# Changing a minibinder against an LSM domain-containing protein

The target is an LSM domain-containing protein from Strophariaceae.

Target sequence: MPQQPESAARIRICKVDETMVDKKIRVAGRVIAYNSHTGLAVLLDGKFGLLVDTDLSLDEESSDWATERLATVVTMGHLERSEQPLAVPLMPAHAPPVAINRELVLRAILIVRSPDLDLKLWNSVLEEEEEYQESKVKH

Starting binder sequence: GEEAAERQVRQILFTIILLGPDTFQRVMKHLSPKERKLVLKFILEDEFPISGFMNDEDKKDYRKIQKLAKKYVKEHPEELEEQ

The predicted pose of the binder on its target:
Amino acid sequence: MPQQPESAARIRICKVDETMVDKKIRVAGRVIAYNSHTGLAVLLDGKFGLLVDTDLSLDEESSDWATERLATVVTMGHLERSEQPLAVPLMPAHAPPVAINRELVLRAILIVRSPDLDLKLWNSVLEEEEEYQESKVKH
Amino acid sequence: GEEAAERQVRQILFTIILLGPDTFQRVMKHLSPKERKLVLKFILEDEFPISGFMNDEDKKDYRKIQKLAKKYVKEHPEELEEQ
């Protein structure tokens, strides 16, 4: 049996749900909120947000995303279910409504500021991959 | 200019690497012919600096992507031809 490290599934934020709990995933989005007291961040993509637990991924160099407004980041970690709804960090004033599942949190292993990421390309490729996989379901 | 084109190619390459090798063919289909040509040249010439954001898994993925790019050019030699 080959020894390979677990590969993180690349998932759009809008597709993250309870079926992904305990899986290692990689998501891309913009940091719209961060609470330094709880260590929770909200990653935004469109009208969906994902809570990210940043405690394991913080060091002096990796926290530059916390000070940049709407920094584009790539985050990798394990998705966890919280037994209690988590406190959502304070969202910006006048922010449009954002759907956030308060019982799911990505326990981040890595958060990397990614200003060079083409988020439109990322999402378009993954959306088409999802559609392809869904179309393969037949009798 | 040339600097804007290089930034665009770096953005595409960065995104390809972070998406991983399984989506390589789909990424190629999303790119314009000009974008594909530039991206393939950068990958094949190994000109993309691999630092700062890449862990060991990403580095392995990049090497797989390089192999996929070589195969792609063999199967589509017109992609690198001057027009």

All structures and binding outcomes described here are computed predictions rather than experimental measurements.

## 1. Gln11Ser, Thr23Leu and Met54Ile

With Gln11Ser, Thr23Leu and Met54Ile, predicted affinity increases over the starting design. In the binder's first helix, Ser11 hydrogen-bonds to the backbone of target Asp116, where glutamine only rested against that residue. In the second helix, Leu23 keeps threonine's contact with target Val125 and also reaches Glu129. Loop residue Ile54 settles against target Val74, Leu110 and Val112, a nonpolar strand surface that methionine never held consistently. Any of these gains could contribute, and all three changes are carried forward.

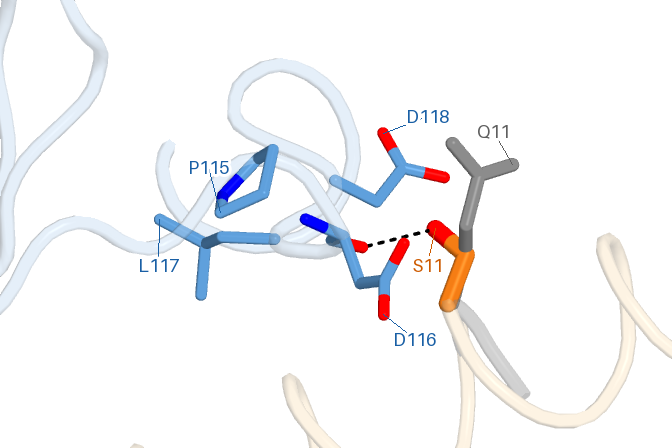
Gln11Ser beside target Asp116 and Asp118, with the old side chain gray, the new one orange and target residues blue. The close-ups each come from a single predicted structure, whose polar contacts are dashed; the description keeps to bonds found in a majority of the models.

## 2. Leu19Gln, Leu23His and Ile54Glu

The variant carrying Leu19Gln, Leu23His and Ile54Glu ranks worse than the best design so far. Gln19, in the first helix, still lies against target Trp122, Val125 and Leu126 and adds a hydrogen bond to the Trp122 backbone. His23 keeps leucine's partners, while Glu54 leaves the strand surface. Burying polar groups is costly, so making three nonpolar positions polar probably outweighs the added bond.

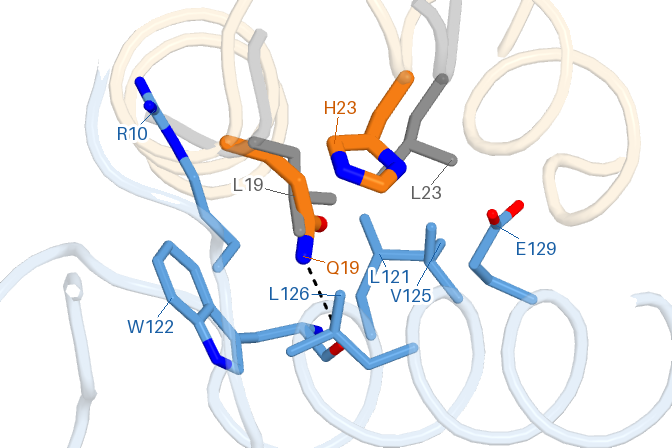
Leu19Gln and Leu23His with target Trp122, Val125, Leu126 and Glu129.

## 3. Gly20Gln, Asn55Asp and Glu57Tyr

Combining Gly20Gln, Asn55Asp and Glu57Tyr makes the modelled interface deteriorate sharply. Binder loop residue 55 gives up its contact with target Leu110, and Ile54 loses target Val112. In the fourth helix, Tyr57 touches target Ser7 without glutamate's hydrogen bond. Position 20 only grazes target Arg10 either way, but glycine may permit a turn between the first two helices that glutamine strains.

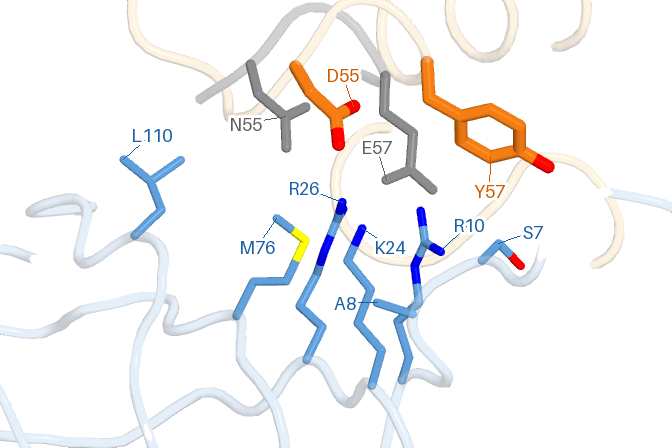
Glu57Tyr and Asn55Asp with target Ser7, Met76 and Leu110.

## 4. Leu19Glu, Ile54Val and Asp58Val

After Leu19Glu, Ile54Val and Asp58Val, the binder is predicted to bind far worse. It cannot be placed reliably on the target, so only the old contacts offer clues. Glu19 would bring a charge into the nonpolar patch around target Trp122, and Val54 has less reach than isoleucine. Val58, in the fourth helix, cannot reproduce aspartate's salt bridge with target Arg26.

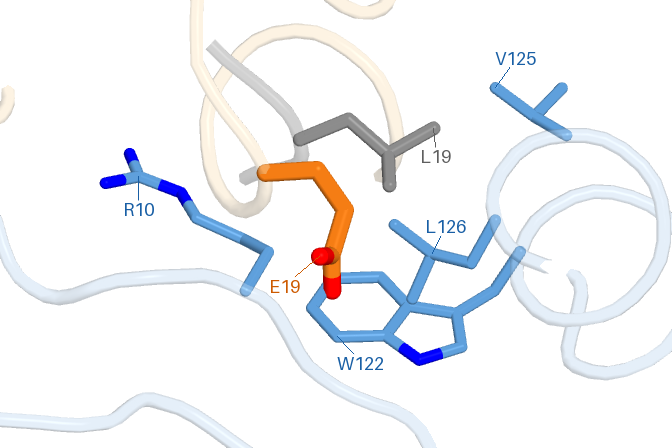
Leu19Glu laid onto the earlier design's pose, with target Arg10, Trp122, Val125 and Leu126.

## 5. His30Tyr, Asn55Thr and Glu57Gln

His30Tyr, Asn55Thr and Glu57Gln leave predicted affinity about the same. In the second helix, Tyr30 covers the same target residues as histidine (Leu121, Ser124, Val125 and Glu128), with its hydrogen bond moving from Glu128 to Ser124. Thr55 merely brushes target Leu110, and Gln57 loses the bond to target Ser7, suggesting that neither contact is essential. The best design so far is retained.

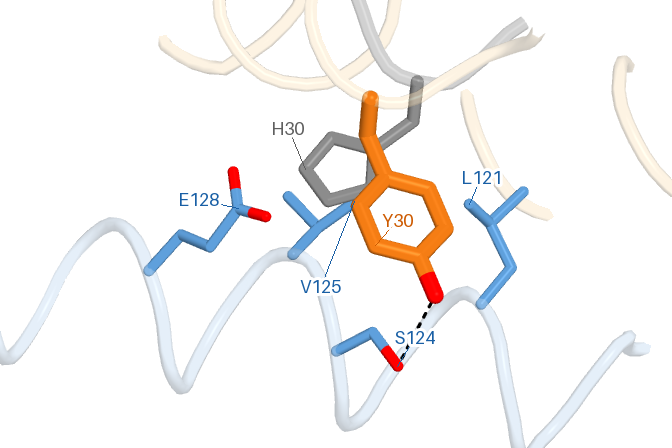
His30Tyr with target Leu121, Ser124, Val125 and Glu128.

## 6. Leu23Gln, Arg26His and Asn55Tyr

Predicted affinity decreases with Leu23Gln, Arg26His and Asn55Tyr. The binder's Arg26, in the second helix, lay along target Val125, Glu128 and Glu129 and formed a salt bridge with the last. Histidine reaches only Glu129, to which it hydrogen-bonds, and Gln23 keeps only Val125. Tyr55 gains target Val112, but Ile54 loses target Val74. Thinner coverage of the target helix is a plausible cause.

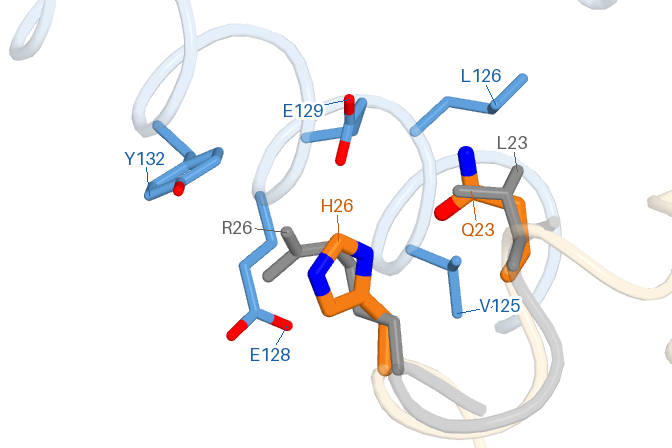
Arg26His and Leu23Gln with target Val125, Glu128 and Glu129.

## 7. Gly20Glu, Arg26Asn and Val27Trp

This variant introduces Gly20Glu, Arg26Asn and Val27Trp, and it ranks far worse. Glu20 remains marginal to the interface. Asn26 hydrogen-bonds to the backbone of target Val125 but loses Glu129, and bulky Trp27 touches only Val125, as valine did. Although Thr15 gains contact with target Asp118, it loses Leu117, His30 loses target Leu121, and Leu19 loses its backbone bond to target Arg10. Such scattered losses suggest that the two binder helices sit less well.

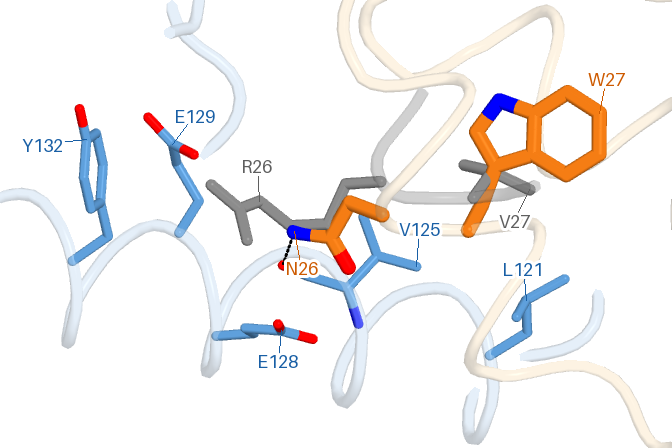
Arg26Asn and Val27Trp with target Leu121, Val125, Glu128 and Glu129.

## 8. Ile17Leu, Arg26His and Ile54Glu

The modelled interface deteriorates with Ile17Leu, Arg26His and Ile54Glu. Position 17, in the first helix, hardly meets the target with either side chain. His26 retains just a hydrogen bond to target Glu129, and Glu54 again abandons the nonpolar strands. The salt bridge from binder Asp58 to target Arg26 also disappears, so the decline may arise on both sides of the interface.

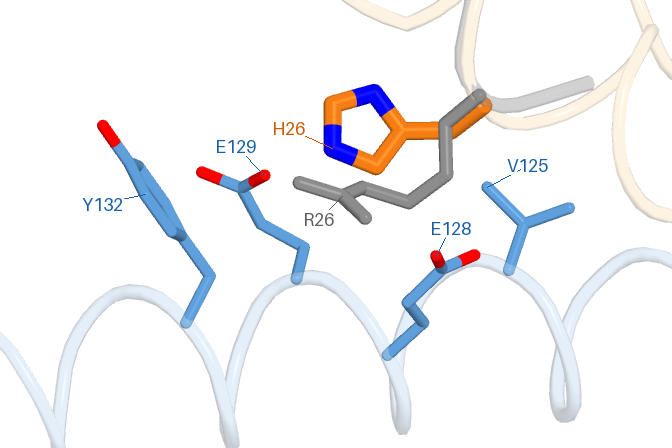
Arg26His with target Val125, Glu128 and Glu129.

## 9. Ser11Asp, Arg26Glu and Glu57Ala

Ser11Asp, Arg26Glu and Glu57Ala produce a large decrease in predicted affinity. Asp11 loses serine's hydrogen bond and sits close to target Asp116, while Glu26 lies near target Glu128 and Glu129. Both set negative charge against negative charge, making repulsion a likely explanation. Ala57 also releases target Ser7, and Ile54 slips from target Val74 and Val112.

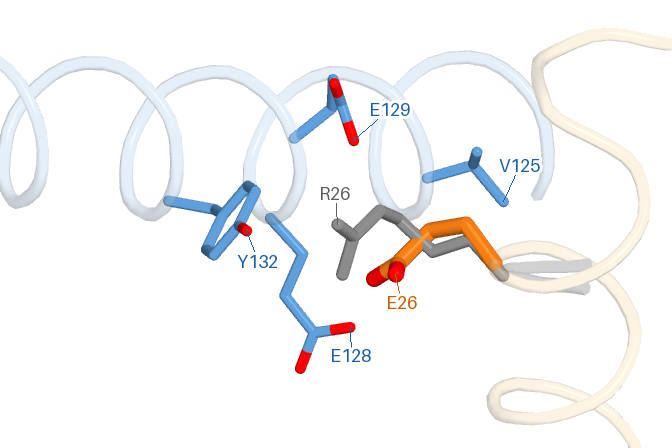
Arg26Glu with target Val125, Glu128 and Glu129.

## 10. Arg10Ser, Phe14Tyr and Leu19Gln

With Arg10Ser, Phe14Tyr and Leu19Gln, all in the first helix, the binder is predicted to bind much worse. Ser10 loses arginine's salt bridge with target Asp116. Tyr14 extends beyond Asp116 to target Ser114 and Leu117. Gln19 again bonds to the backbone of target Trp122 but now misses Leu126. Both variants containing Gln19 fare poorly, which points toward a need for a nonpolar side chain here without isolating it.

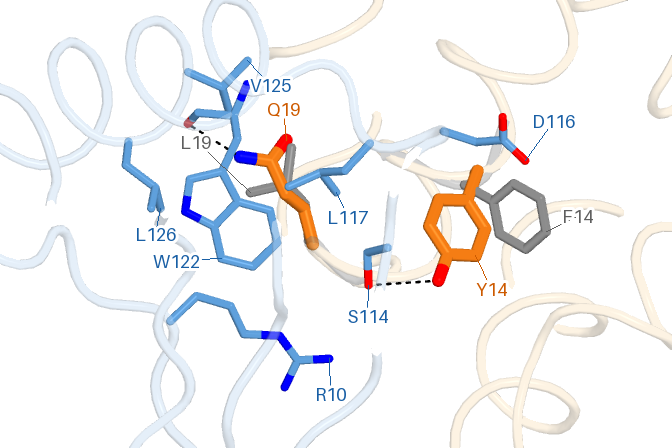
Leu19Gln and Phe14Tyr with target Ser114, Asp116, Leu117, Trp122 and Leu126.

## 11. Ser11Glu, Thr15Val and Leu23Asp

Together, Ser11Glu, Thr15Val and Leu23Asp rank worse. Val15 preserves the first helix's contacts with target Leu117, Leu121 and Trp122, but lacks the hydroxyl that lets threonine bond to the Asp118 backbone. Glu11 makes a backbone hydrogen bond with target Asp118, yet brings a like charge close to it. Asp23 gives up target Val125 and faces Glu129, and Ile54 loses target Val74 and Val112. Acidic side chains again appear ill suited to this acidic face.

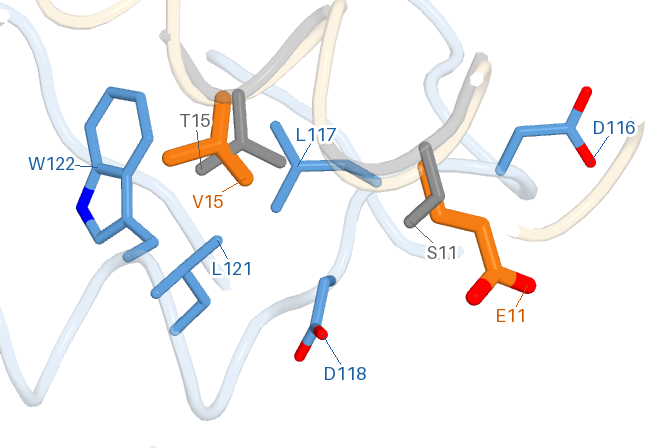
Thr15Val and Ser11Glu with target Asp116, Leu117, Asp118, Leu121 and Trp122.

## 12. Phe14Val, Arg26Ile and His30Lys

The modelled interface improves with Phe14Val, Arg26Ile and His30Lys. Val14 keeps the contact with target Asp116. Ile26 forfeits the salt bridge but still spans target Val125, Glu128 and Glu129, unlike histidine, asparagine or glutamate, so coverage may matter more here than positive charge. Lys30 leaves target Leu121 and Val125, hydrogen-bonds to Ser124 and forms a salt bridge with Glu128, which binder Lys29 now also lies against. The gain comes despite Ile54 losing target Val74 and Val112. No single change can be credited, and all three are carried forward.

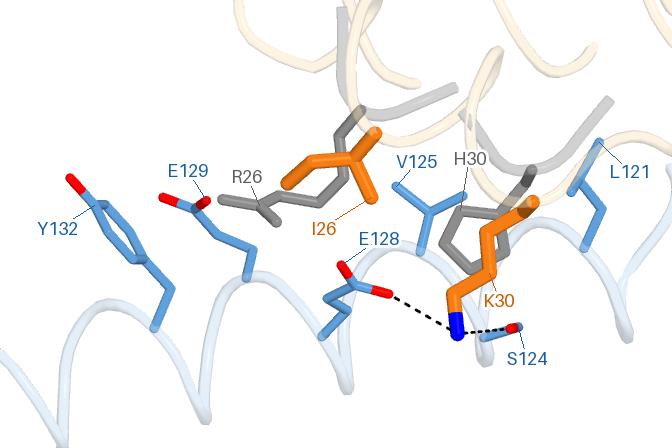
His30Lys and Arg26Ile with target Ser124, Val125, Glu128 and Glu129.

## 13. Arg10Gln, Val14Gly and Glu57Asp

The variant with Arg10Gln, Val14Gly and Glu57Asp ranks about level with the best design so far and is not adopted. Gln10 and Gly14 both let go of target Asp116, and Asp57 loses a faint contact with target Met76. Meanwhile, binder Ile54 gains target Arg26, Leu110 and Val112. Either this compensates, or the lost contacts contribute little.

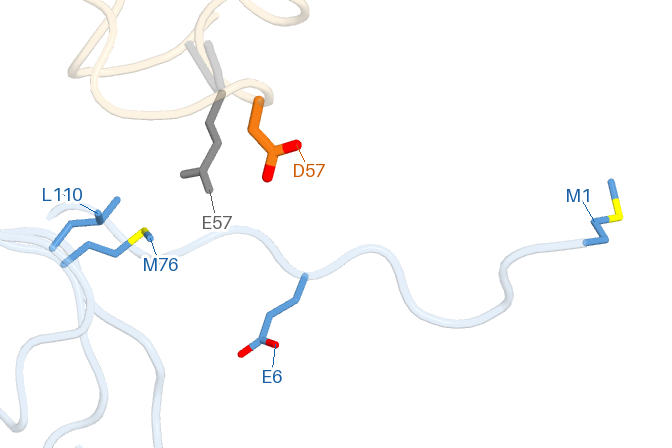
Glu57Asp with target Glu6, Met76 and Leu110.

## 14. Val27Arg, Lys29Arg and Leu31Phe

Val27Arg, Lys29Arg and Leu31Phe decrease predicted affinity. Arg27 stays against target Val125 and gains a salt bridge with Glu128, but Arg29 loses the one lysine made. In the following loop, Phe31 no longer meets target Leu121, although Ile12 now does. Ile26 loses target Val125 and Glu128, and Thr15 loses target Leu117. The larger side chains seem to disturb the fit while merely relocating a salt bridge.

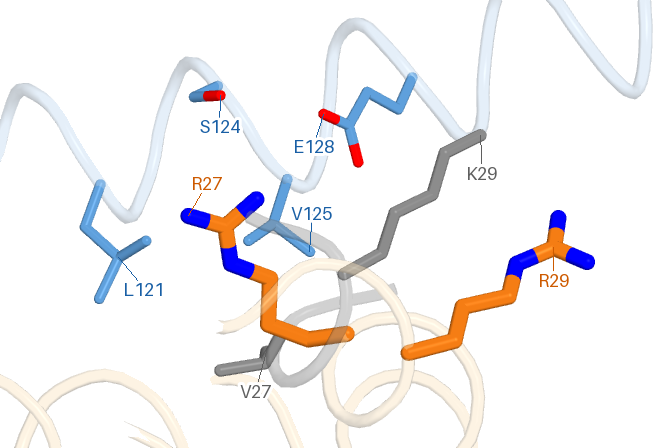
Val27Arg and Lys29Arg with target Leu121, Ser124, Val125 and Glu128.

## 15. Glu45Ser, Asp46Gly and Arg63Lys

After Glu45Ser, Asp46Gly and Arg63Lys, the binder is predicted to bind better. These residues lie in its third helix, the next loop and its fourth helix, and none touches the target consistently before or after. Elsewhere, Ile54 gains target Arg26 and Val112, and Glu57 regains its hydrogen bond to target Ser7. A shift in the binder's shape or its reduced negative charge could be responsible, but direct contacts do not explain the result. All three changes are kept.

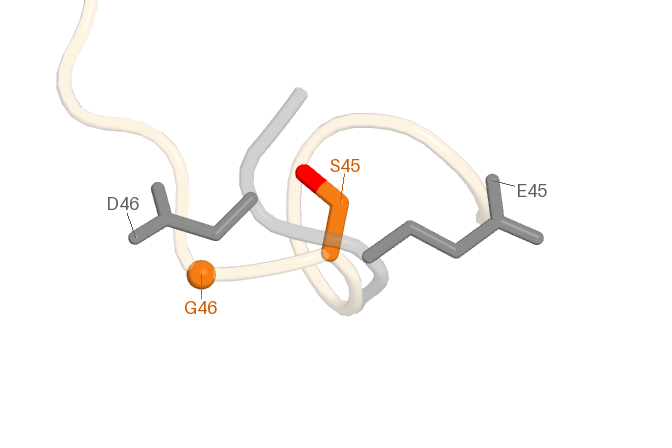
Glu45Ser and Asp46Gly, with no target residue close enough to be drawn.

## 16. Leu23Val, Ile54Ala and Asp58Gly

Predicted affinity decreases steeply with Leu23Val, Ile54Ala and Asp58Gly. Val23 no longer reaches target Glu129, Ala54 loses target Arg26 and Val112, and Gly58 removes salt bridges to target Arg10 and Arg26. Binder Leu18 also loses its backbone bond to target Arg10, while Ile26 and Val27 make less contact with the target helix. Shortening these side chains probably loosens several anchors at once.

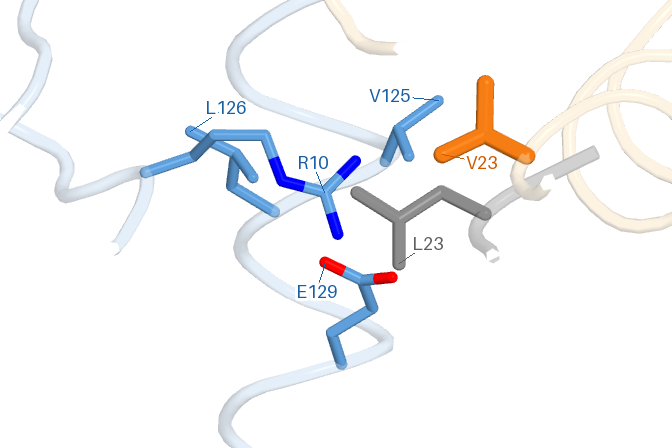
Leu23Val with target Val125, Leu126 and Glu129.

## 17. Val14Phe, Ile54Trp and Glu57Phe

A variant bearing Val14Phe, Ile54Trp and Glu57Phe is predicted to bind worse. Phe14 adds target Ser114 and Leu117 to its contact with Asp116. However, Trp54 loses target Arg26 and Val112, and Phe57 cannot hydrogen-bond to target Ser7. Position 54 appears to need a suitable shape as well as nonpolar character.

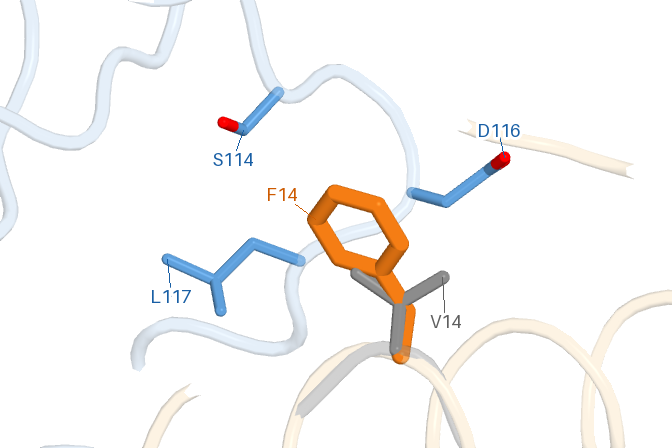
Val14Phe with target Ser114, Asp116 and Leu117.

## 18. Arg10Phe, Leu19Ala and Asp58Ala

With Arg10Phe, Leu19Ala and Asp58Ala, the modelled interface deteriorates greatly. Phe10 touches target Asp116 without a salt bridge. Ala19 keeps target Trp122 but falls short of Val125 and Leu126. Ala58 loses the salt bridges to target Arg10 and Arg26, and the latter also parts from binder Leu18 and Ile54. Glu57 switches from target Ser7 to a salt bridge with target Arg26, apparently too little to compensate.

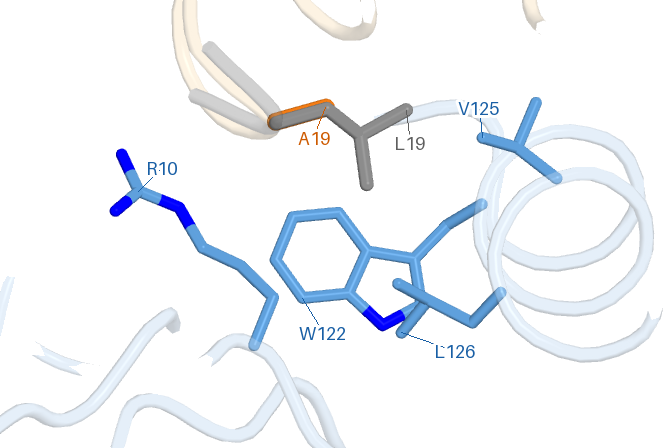
Leu19Ala with target Arg10, Trp122, Val125 and Leu126.

## The final design

The best design overall is variant 15, which also carries the changes from variants 1 and 12. It ranks far better than the starting design, and its interface is predicted with confidence.

Final binder sequence: GEEAAERQVRSILVTIILLGPDLFQIVMKKLSPKERKLVLKFILSGEFPISGFINDEDKKDYKKIQKLAKKYVKEHPEELEEQ

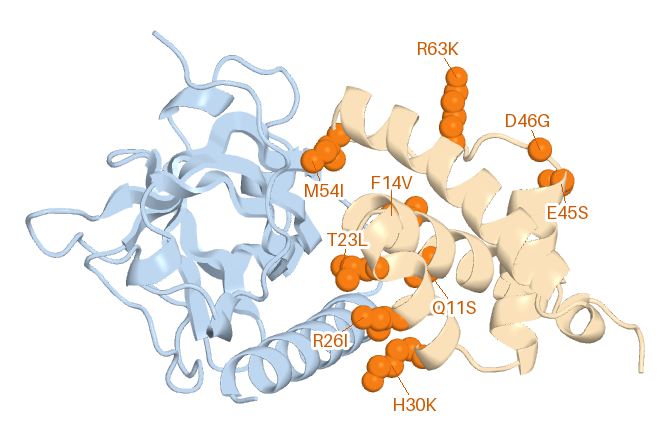
The whole final complex, with the target pale blue, the binder pale orange and side chains that differ from the start as orange spheres.

## What the target wants from a binder

Because the changes come in groups, preferences at single positions remain inferences. The predictions favor nonpolar cover for the target helix: Leu19 against Trp122, Val125 and Leu126, with Leu23, Ile26 and Val27 around Val125 and Leu31 against Leu121. Binder Thr15 combines similar packing with a hydrogen bond to the target Asp118 backbone. Near the target's strands, isoleucine at binder position 54 is favored over smaller, charged or much larger side chains.

Around this core, the predictions favor complementary polar groups. Binder Ser11 bonds to the backbone of target Asp116, and Lys29 and Lys30 pair with target Glu128. Binder Asp58 and Asp61 meet target Arg10, and Asp58 also holds target Arg26; both arginines bond to the binder's backbone at Leu18 as well. Binder positions 10, 14 and 57 appear more tolerant.

The predictions argue against acidic residues at binder positions 11, 23 and 26, polar or small residues at 19, and bulky ones at 27. They also favor keeping binder Gly20 and Asp58, since every variant that replaces either ranks far worse.